The target is a NUDIX domain-containing protein from the Terrabacteria group.

Target sequence: MSTRGAVVLMDGDRVCLIERKRQGMTYYLFPGGGVEEGETPEQAAVREAYEELGVEVELGRLVADLTYRDERQCYFLARIVGGEFGTGTGEEMSSTLDSPNGTYTPVWLPLAEALRRDTRPIELCELLQAQGPEPEETLVLTWE

Starting minibinder: MEDMTAEEVVEALLNGKFELTAETVKALIRLILSLDDDDAEQVANVVLNVLIDNGDIERAREFRKKMRRRLSR

A model of the two together, with the target as the first chain:
């Protein structure tokens, strides 16, 4: 089973997402990526925030723990403590629409807009809407 | 539609070749359930994306609930 670590960055009622444009689709993901050998999900979340966004983050609570097929996904509350948003240099940041992986663009969306878009996982956006930017519960879901 | 590959269905969906009525979505669900895991995920993700892009938020919500096991993250 592979594992991914991701961050939930909120600024008031805005959420930080990665806009993906791939094969004619536009959808939105929380910043994050695969846990590497010798790494924890927390370490992956921090590393990916730097790679994708150009920011240093401090993690809070695990707010979502999701299992989909052969993949576990861990989502952590986070806040920016350094770096400069939009200066990420990960491999994905140089992709084009013509590449198999499409483009990755960090954005800040109003949460209401994220809920009207193809944002994944939408259940996490729903939790944030219901409980605010620092939810007290952890969303635990398994897709069988 | 039953004679199409997953790739052909995806292309048709993205090019607006299917009117996503309740009847068409029902047929797409049957197709998705007949596909292997990777093809099912591919088609399901596109159907959801198109429903949302068309502004059919309620049917998108229902589709997501029913097809949860076939959708990415």
């Amino acid at each position: 089973m592979s594992t991914r670590g991701a961050v939930v960055l909120m600024d008031g009622d805005r959420v930080c997402l990665i806009e993906r444009k791939r094969q004619g689709m536009t959808y939105y993901l929380f910043p994050g990526g695969g846990v590497e050998e010798g790494e924890t999900p927390e370490q992956a979340a921090v590393r990916e925030a730097y790679e994708e966004l150009g920011v240093e983050v401090e993690l809070g609570r695990l707010v979502a723990d999701l299992t989909y097929r052969d993949e576990r996904q861990c989502y952590f509350l986070a806040r920016i403590v350094g770096g400069e948003f939009g200066t990420g240099t990960g491999e994905e940041m140089s992709s084009t629409l013509d590449s198999p992986n499409g483009t990755y663009t960090p954005v800040w969306l109003p949460l209401a807009e994220a809920l009207r878009r193809d944002t994944r996982p939408i259940e996490l956006c729903e939790l944030l809407q219901a409980q605010g930017p620092e939810p007290e519960e952890t969303l635990v879901l398994t897709w069988e | 539609m039953e004679d199409m590959t997953a790739e052909e269905v995806v292309e048709a969906l993205l090019n607006g070749k299917f009117e996503l009525t309740a009847e068409t979505v029902k047929a797409l669900i049957r197709l998705i359930l007949s596909l292997d895991d990777d093809d099912a995920e591919q088609v399901a993700n596109v159907v959801l994306n198109v429903l949302i892009d068309n502004g059919d938020i309620e049917r998108a919500r229902e589709f997501r609930k029913k097809m949860r096991r076939r959708l990415s993250r």

Every structure and effect described here comes from a computational prediction, not a measurement.

## Variant 1: V47T and R59E

Problem: Binder residues V47 (helix 3) and R59 (helix 4) have no lasting contact with the target. What do V47T and R59E do together?

Solution: Computed binding goes up, and this variant becomes the reference. Neither new residue engages the target, so contacts don't explain the gain, and neither mutation can be credited alone.

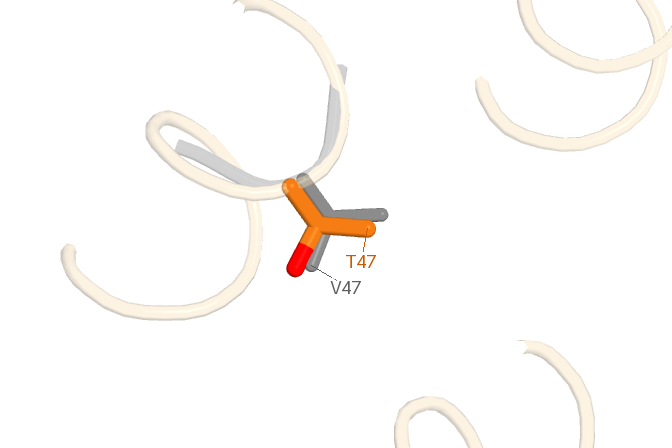
V47T, with no target residue near enough to draw; close-ups show old side chains gray, new ones orange and target residues blue. Here and below, any dashes link polar atoms that lie close in one sampled model; the text counts only contacts that most of the models share.

## Variant 2: N49G

Problem: N49, in helix 3, rests against target M25 and hydrogen-bonds to target D118 and the T26 backbone. What happens with N49G?

Solution: Predicted binding is far weaker, with no reliable placement of the binder. Glycine probably loses both the hydrogen bonds and some helix stability.

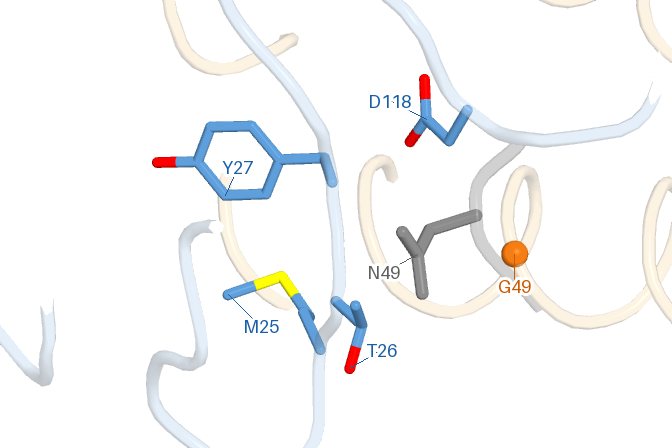
N49G with target M25, T26, Y27 and D118.

## Variant 3: N49L

Problem: How does N49L, a hydrophobic residue of similar size, fare beside target M25, T26 and D118?

Solution: It scores far below the reference, again without a trustworthy binding mode. Leucine supplies bulk and suits a helix, so asparagine's hydrogen-bonding amide is likely what both replacements lack.

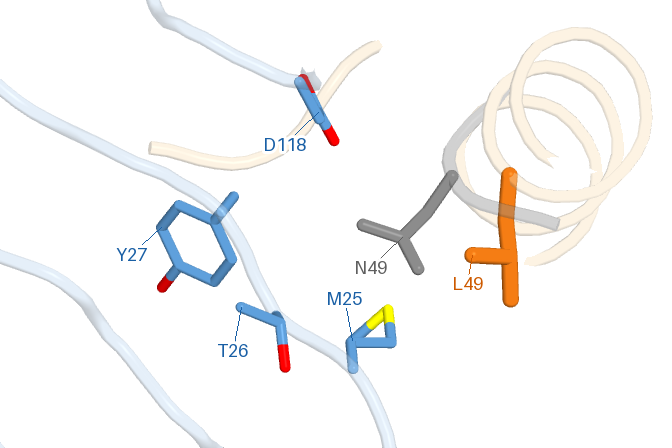
N49L with target M25, T26, Y27 and D118.

## Variant 4: L48I

Problem: L48, in helix 3, grazes target D118. What does L48I change?

Solution: It underperforms in silico. Isoleucine sits against D118, but binder N49 loses its hydrogen bond to that residue and binder E41 loses target Y68 and R69. Branching near the backbone may nudge the helix, costing more than the new contacts elsewhere repay.

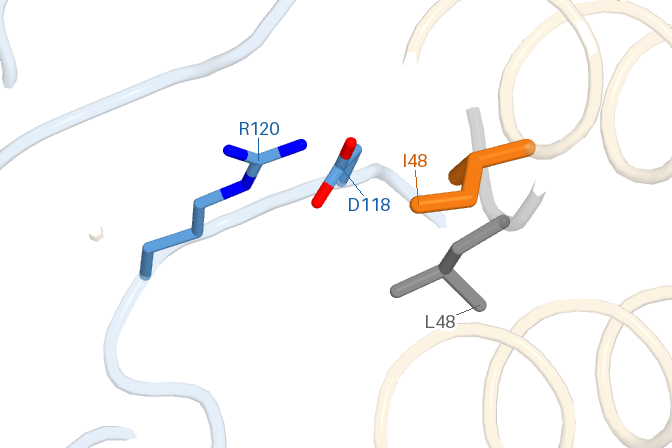
L48I with target D118 and R120.

## Variant 5: E41V and R64K

Problem: E41, in helix 3, touches target Y68 and forms a salt bridge with target R69. R64, in helix 4, leans on target I122. What follows from E41V with R64K?

Solution: Computed binding goes down sharply, and the binder's position becomes uncertain. Valine cannot make the salt bridge and lysine lacks arginine's flat guanidinium group; either could be responsible.

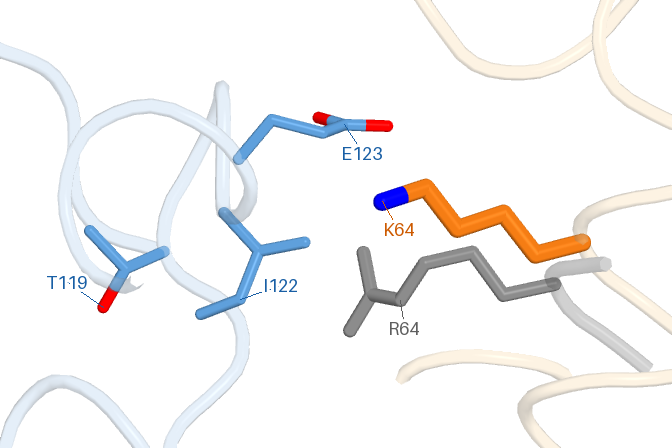
R64K with target T119, I122 and E123.

## Variant 6: R73E

Problem: The binder's last residue, R73, touches target Q73 and R4, despite sharing R4's positive charge. How does the charge reversal R73E fare?

Solution: The calculation disfavors it. Glutamate only brushes target L29, Y68, Q73, R120 and P121, and binder E41 loses contact with target Y68. Arginine's packing may outweigh the repulsion.

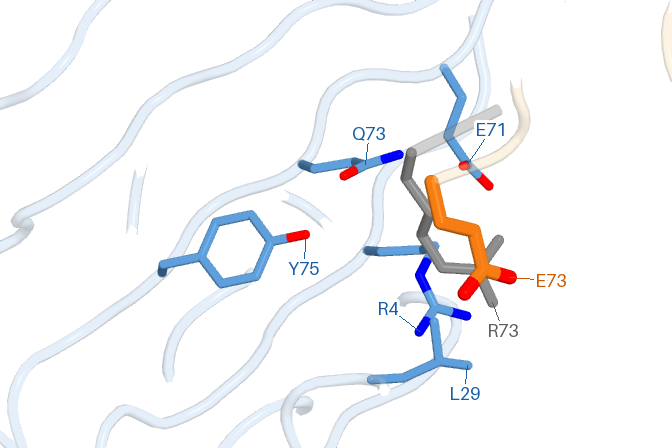
R73E with target R4, L29, E71, Q73 and Y75.

## Variant 7: L71K

Problem: L71, in the binder's tail, hydrogen-bonds through its backbone to target Y68. What is the effect of L71K?

Solution: Predicted binding is much weaker, and no dependable complex emerges. Lysine has the same backbone, so the lost bond is not a direct explanation; leucine's hydrophobic side chain may help position the tail.

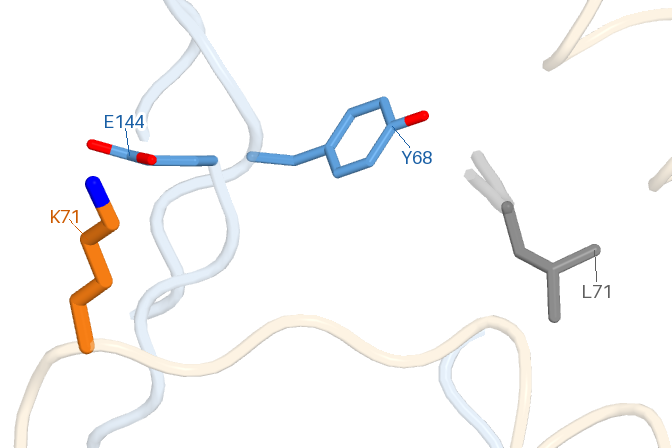
L71K laid onto the earlier design's pose, with target Y68 and E144.

## Variant 8: E41F

Problem: What does E41F do on its own, putting a ring where glutamate meets target Y68 and R69?

Solution: It scores below the reference. The binder shifts, phenylalanine settles against target M25, and binder L71 loses its bond to target Y68. Despite new contacts, including a salt bridge from binder R61 to target E126, the negative charge seems to be missed.

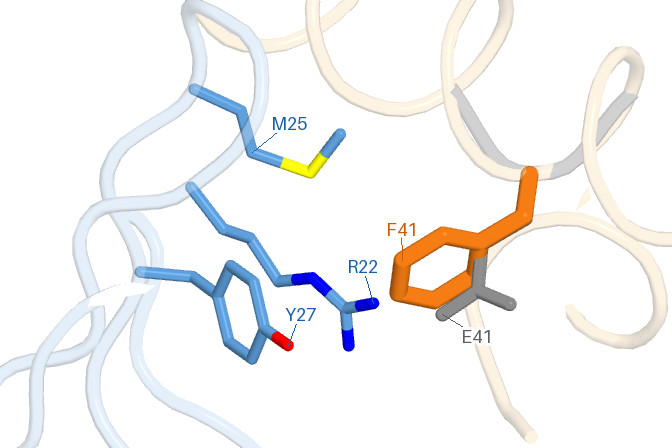
E41F with target R22, M25 and Y27, the old binder laid onto the new pose.

## Variant 9: E41L and R70G

Problem: Binder E41 pairs with target R69, while R70, ending helix 4, skims target Y68. How do E41L and R70G fare together?

Solution: They underperform badly in silico, leaving the binding mode unresolved. This fits a preference for an acid at 41, although glycine could also loosen the helix end.

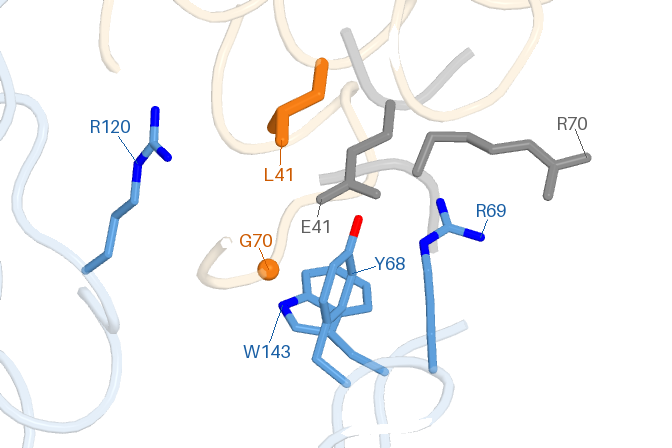
E41L and R70G with target Y68, R69, R120 and W143.

## Variant 10: S72P

Problem: S72, in the tail, hydrogen-bonds to target R120. What happens with S72P?

Solution: Predicted binding is stronger, making this the reference. Proline lies against target Y68, and its backbone bonds to target Q73. The binder's backbone bond to Y68 moves from L71 to R69, and binder D37 gains a salt bridge with target R69. Proline's ring plausibly stiffens the tail while offering the tyrosine a nonpolar surface.

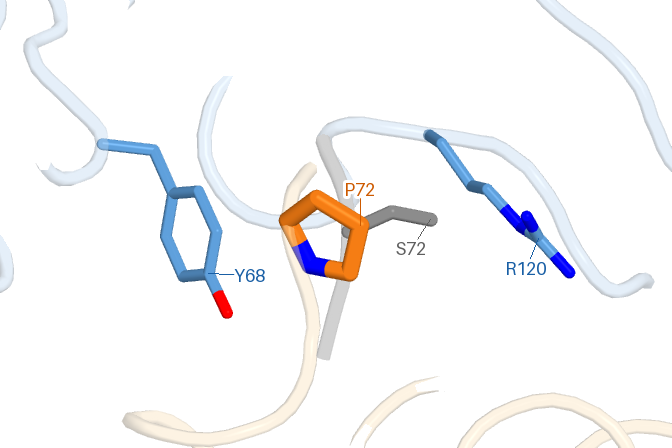
S72P with target Y68 and R120.

## Variant 11: L14K

Problem: L14, in helix 1, lightly touches target Q23, G24 and M25. What does L14K do?

Solution: Computed binding falls steeply, and the binder cannot be placed with confidence. Such light contacts hardly explain that; a charge here may disturb the binder's own packing or sit poorly near M25.

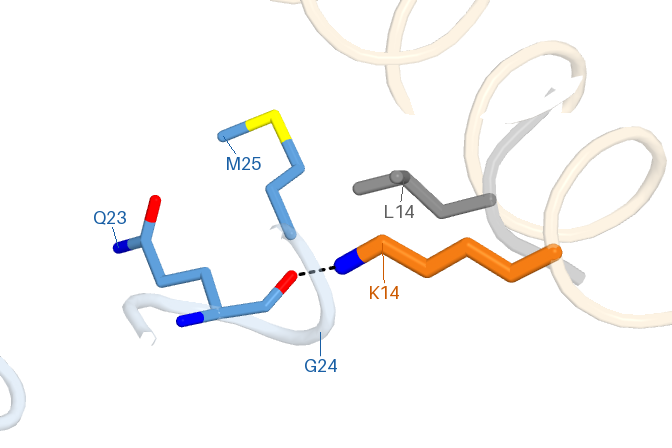
L14K with target Q23, G24 and M25.

## Variant 12: L31F

Problem: L31, in helix 2, makes no consistent target contact. What comes of L31F?

Solution: It scores level with the reference and is not kept. Phenylalanine also stays clear of the target, and the larger hydrophobic group appears tolerated.

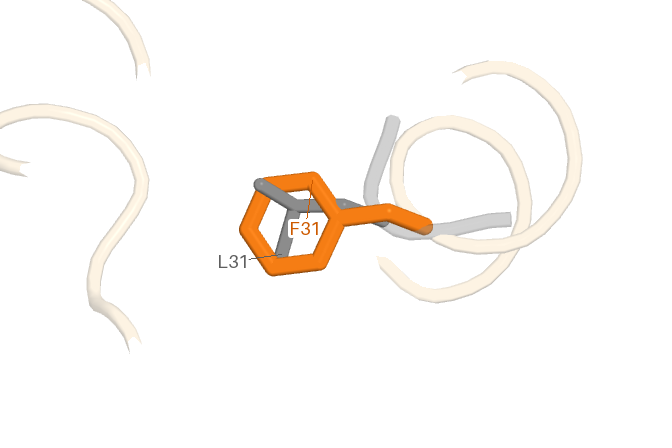
L31F, with no target residue near enough to draw.

## Variant 13: L14K and V46I

Problem: Binder L14 brushes target Q23 through M25, and V46, in helix 3, contacts M25. What happens when L14K is paired with V46I?

Solution: The calculation strongly disfavors the pair and finds no convincing arrangement. L14K does that alone, so we learn only that V46I doesn't rescue it.

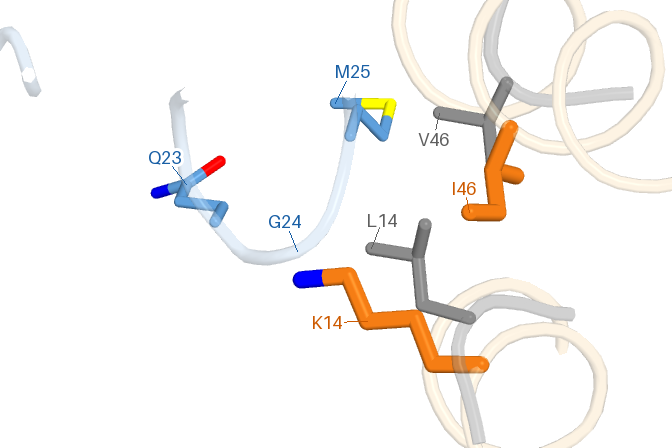
L14K and V46I with target Q23, G24 and M25.

## Variant 14: D53E

Problem: D53, in helix 3, has no persistent target contact. What does the longer acid in D53E do?

Solution: It outperforms the reference in silico and replaces it. Glutamate just reaches target T26 and R117. The contacts are faint, but attraction to the arginine and glutamate's greater helix propensity may both contribute.

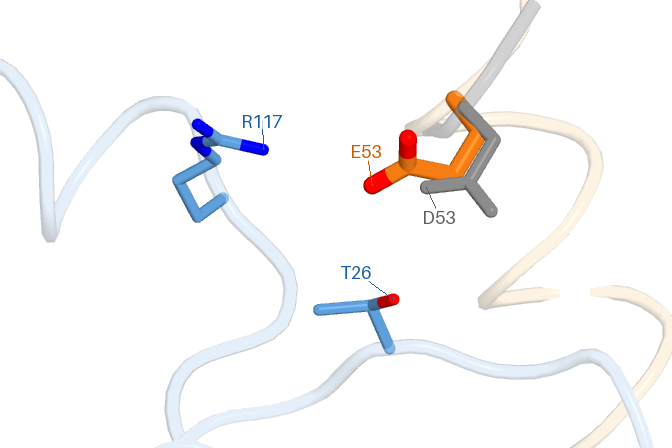
D53E with target T26 and R117.

## Variant 15: R61Y

Problem: R61, in helix 4, holds no regular contact with the target. How does R61Y fare?

Solution: Computed binding goes down. Tyrosine finds no partner either, so the cause is probably indirect. Some polar contacts form elsewhere, while binder D37 loses target R69 and binder R68 loses target W143.

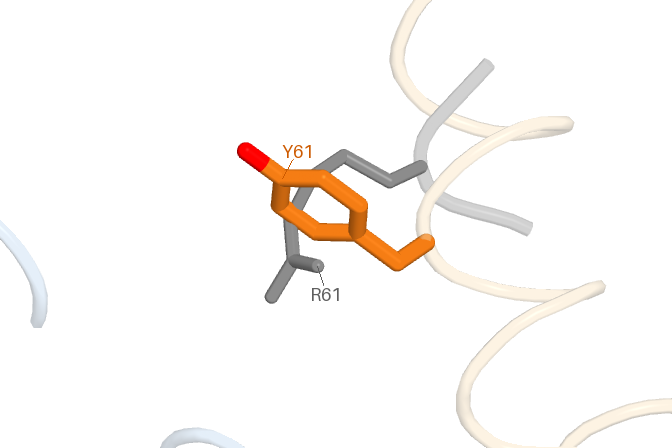
R61Y, with no target residue near enough to draw.

## Variant 16: N45S

Problem: N45, in helix 3, makes glancing contact with target M25 and R120. What does N45S change?

Solution: The calculation favors it, and it becomes the reference. Serine nestles against M25 and hydrogen-bonds to target D118. Binder E41 leaves target Y68 for M25 and salt bridges with target R22 and R120. The smaller side chain likely lets the helix seat more snugly.

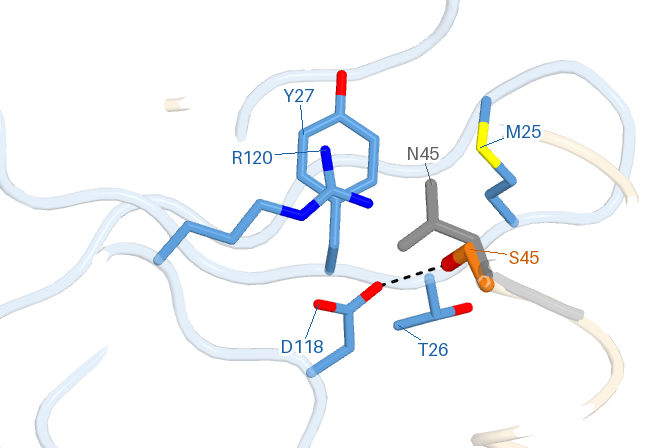
N45S with target M25, T26, Y27, D118 and R120, the old binder laid onto the new pose.

## Variant 17: Q42R

Problem: Q42, in helix 3, touches target Q23 and hydrogen-bonds to its backbone. What is the effect of Q42R?

Solution: Predicted binding is essentially unchanged, so the reference stays. Arginine lies along target Q23 and M25, perhaps making up in packing for the lost hydrogen bond.

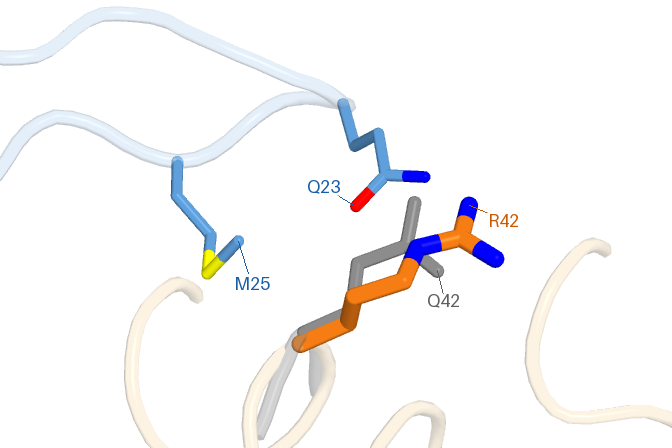
Q42R with target Q23 and M25.

## Variant 18: R64I

Problem: Binder R64 rests on target I122 and now hydrogen-bonds to the backbone of target L115 and R117. What happens with R64I?

Solution: Predicted binding is weaker. Isoleucine contacts target R116 but has no side-chain donors for those backbone groups, the likely cost. Binder R68 also loses target W143.

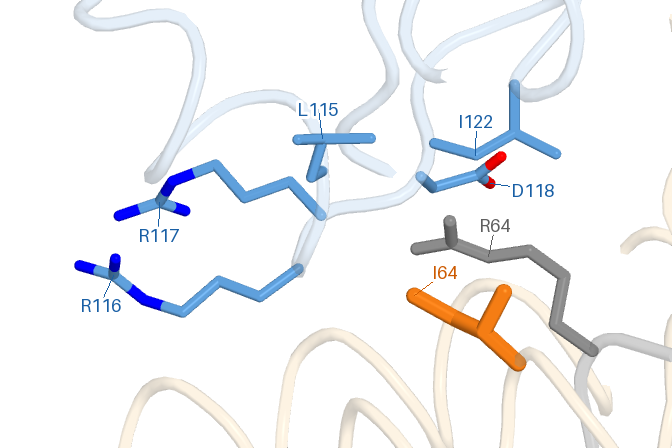
R64I with target L115, R116, R117, D118 and I122.

## Variant 19: R68F

Problem: R68, in helix 4, forms a salt bridge with target E123 and lies against target W143. How does R68F fare?

Solution: It underperforms in silico. Phenylalanine keeps neither partner, and binder N49 loses its bond to target T26. The site seems to need arginine's reach and charge.

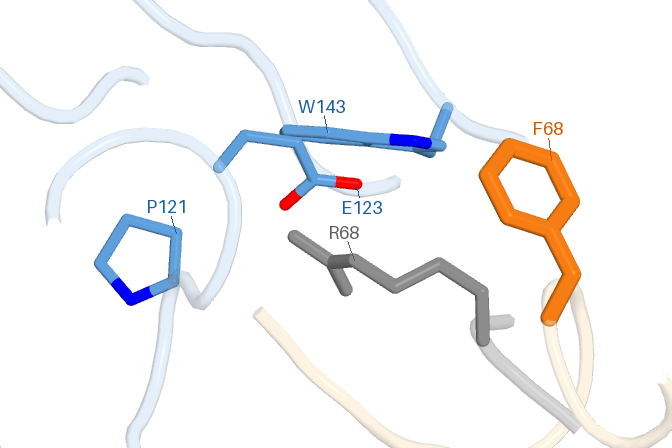
R68F with target P121, E123 and W143.

## What the target wants

The best design carries N45S, V47T, D53E, R59E and S72P. It scores far above the start, with a confidently predicted interface.

Final sequence: MEDMTAEEVVEALLNGKFELTAETVKALIRLILSLDDDDAEQVASVTLNVLIENGDIEEAREFRKKMRRRLPR

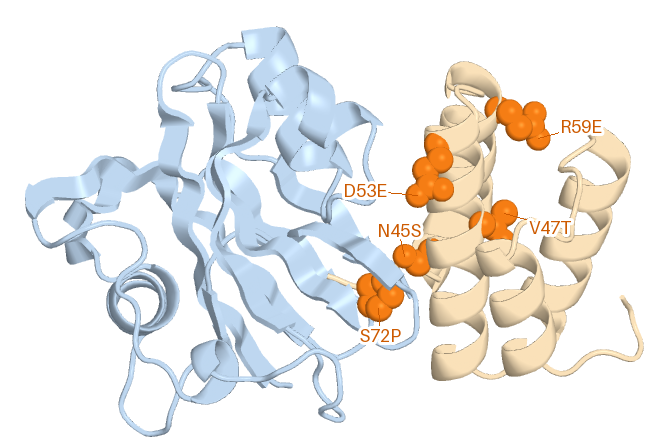
The final complex, with the target pale blue, the binder pale orange and mutated side chains as orange spheres.

On binder helix 3, the predictions favor an acid at 41 facing target R22 and R120, a small hydroxyl at 45 for target D118, and asparagine at 49 for the target's T26 backbone. Binder S45 and V46 cover target M25, while L48 and I52 lie along target R116 through D118. Glutamate is preferred to aspartate at 53, and either glutamine or arginine suits 42.

On helix 4, they favor arginine at 64 for the target's L115 and R117 backbone, and at 68 for target E123 and W143. In the tail, they favor leucine at 71, proline at 72 against target Y68, and arginine at 73.

They disfavor hydrophobic replacements at binder positions 41, 49, 64 and 68, glycine at 49, lysine at 14 or 71, isoleucine at 48, tyrosine at 61 and glutamate at 73.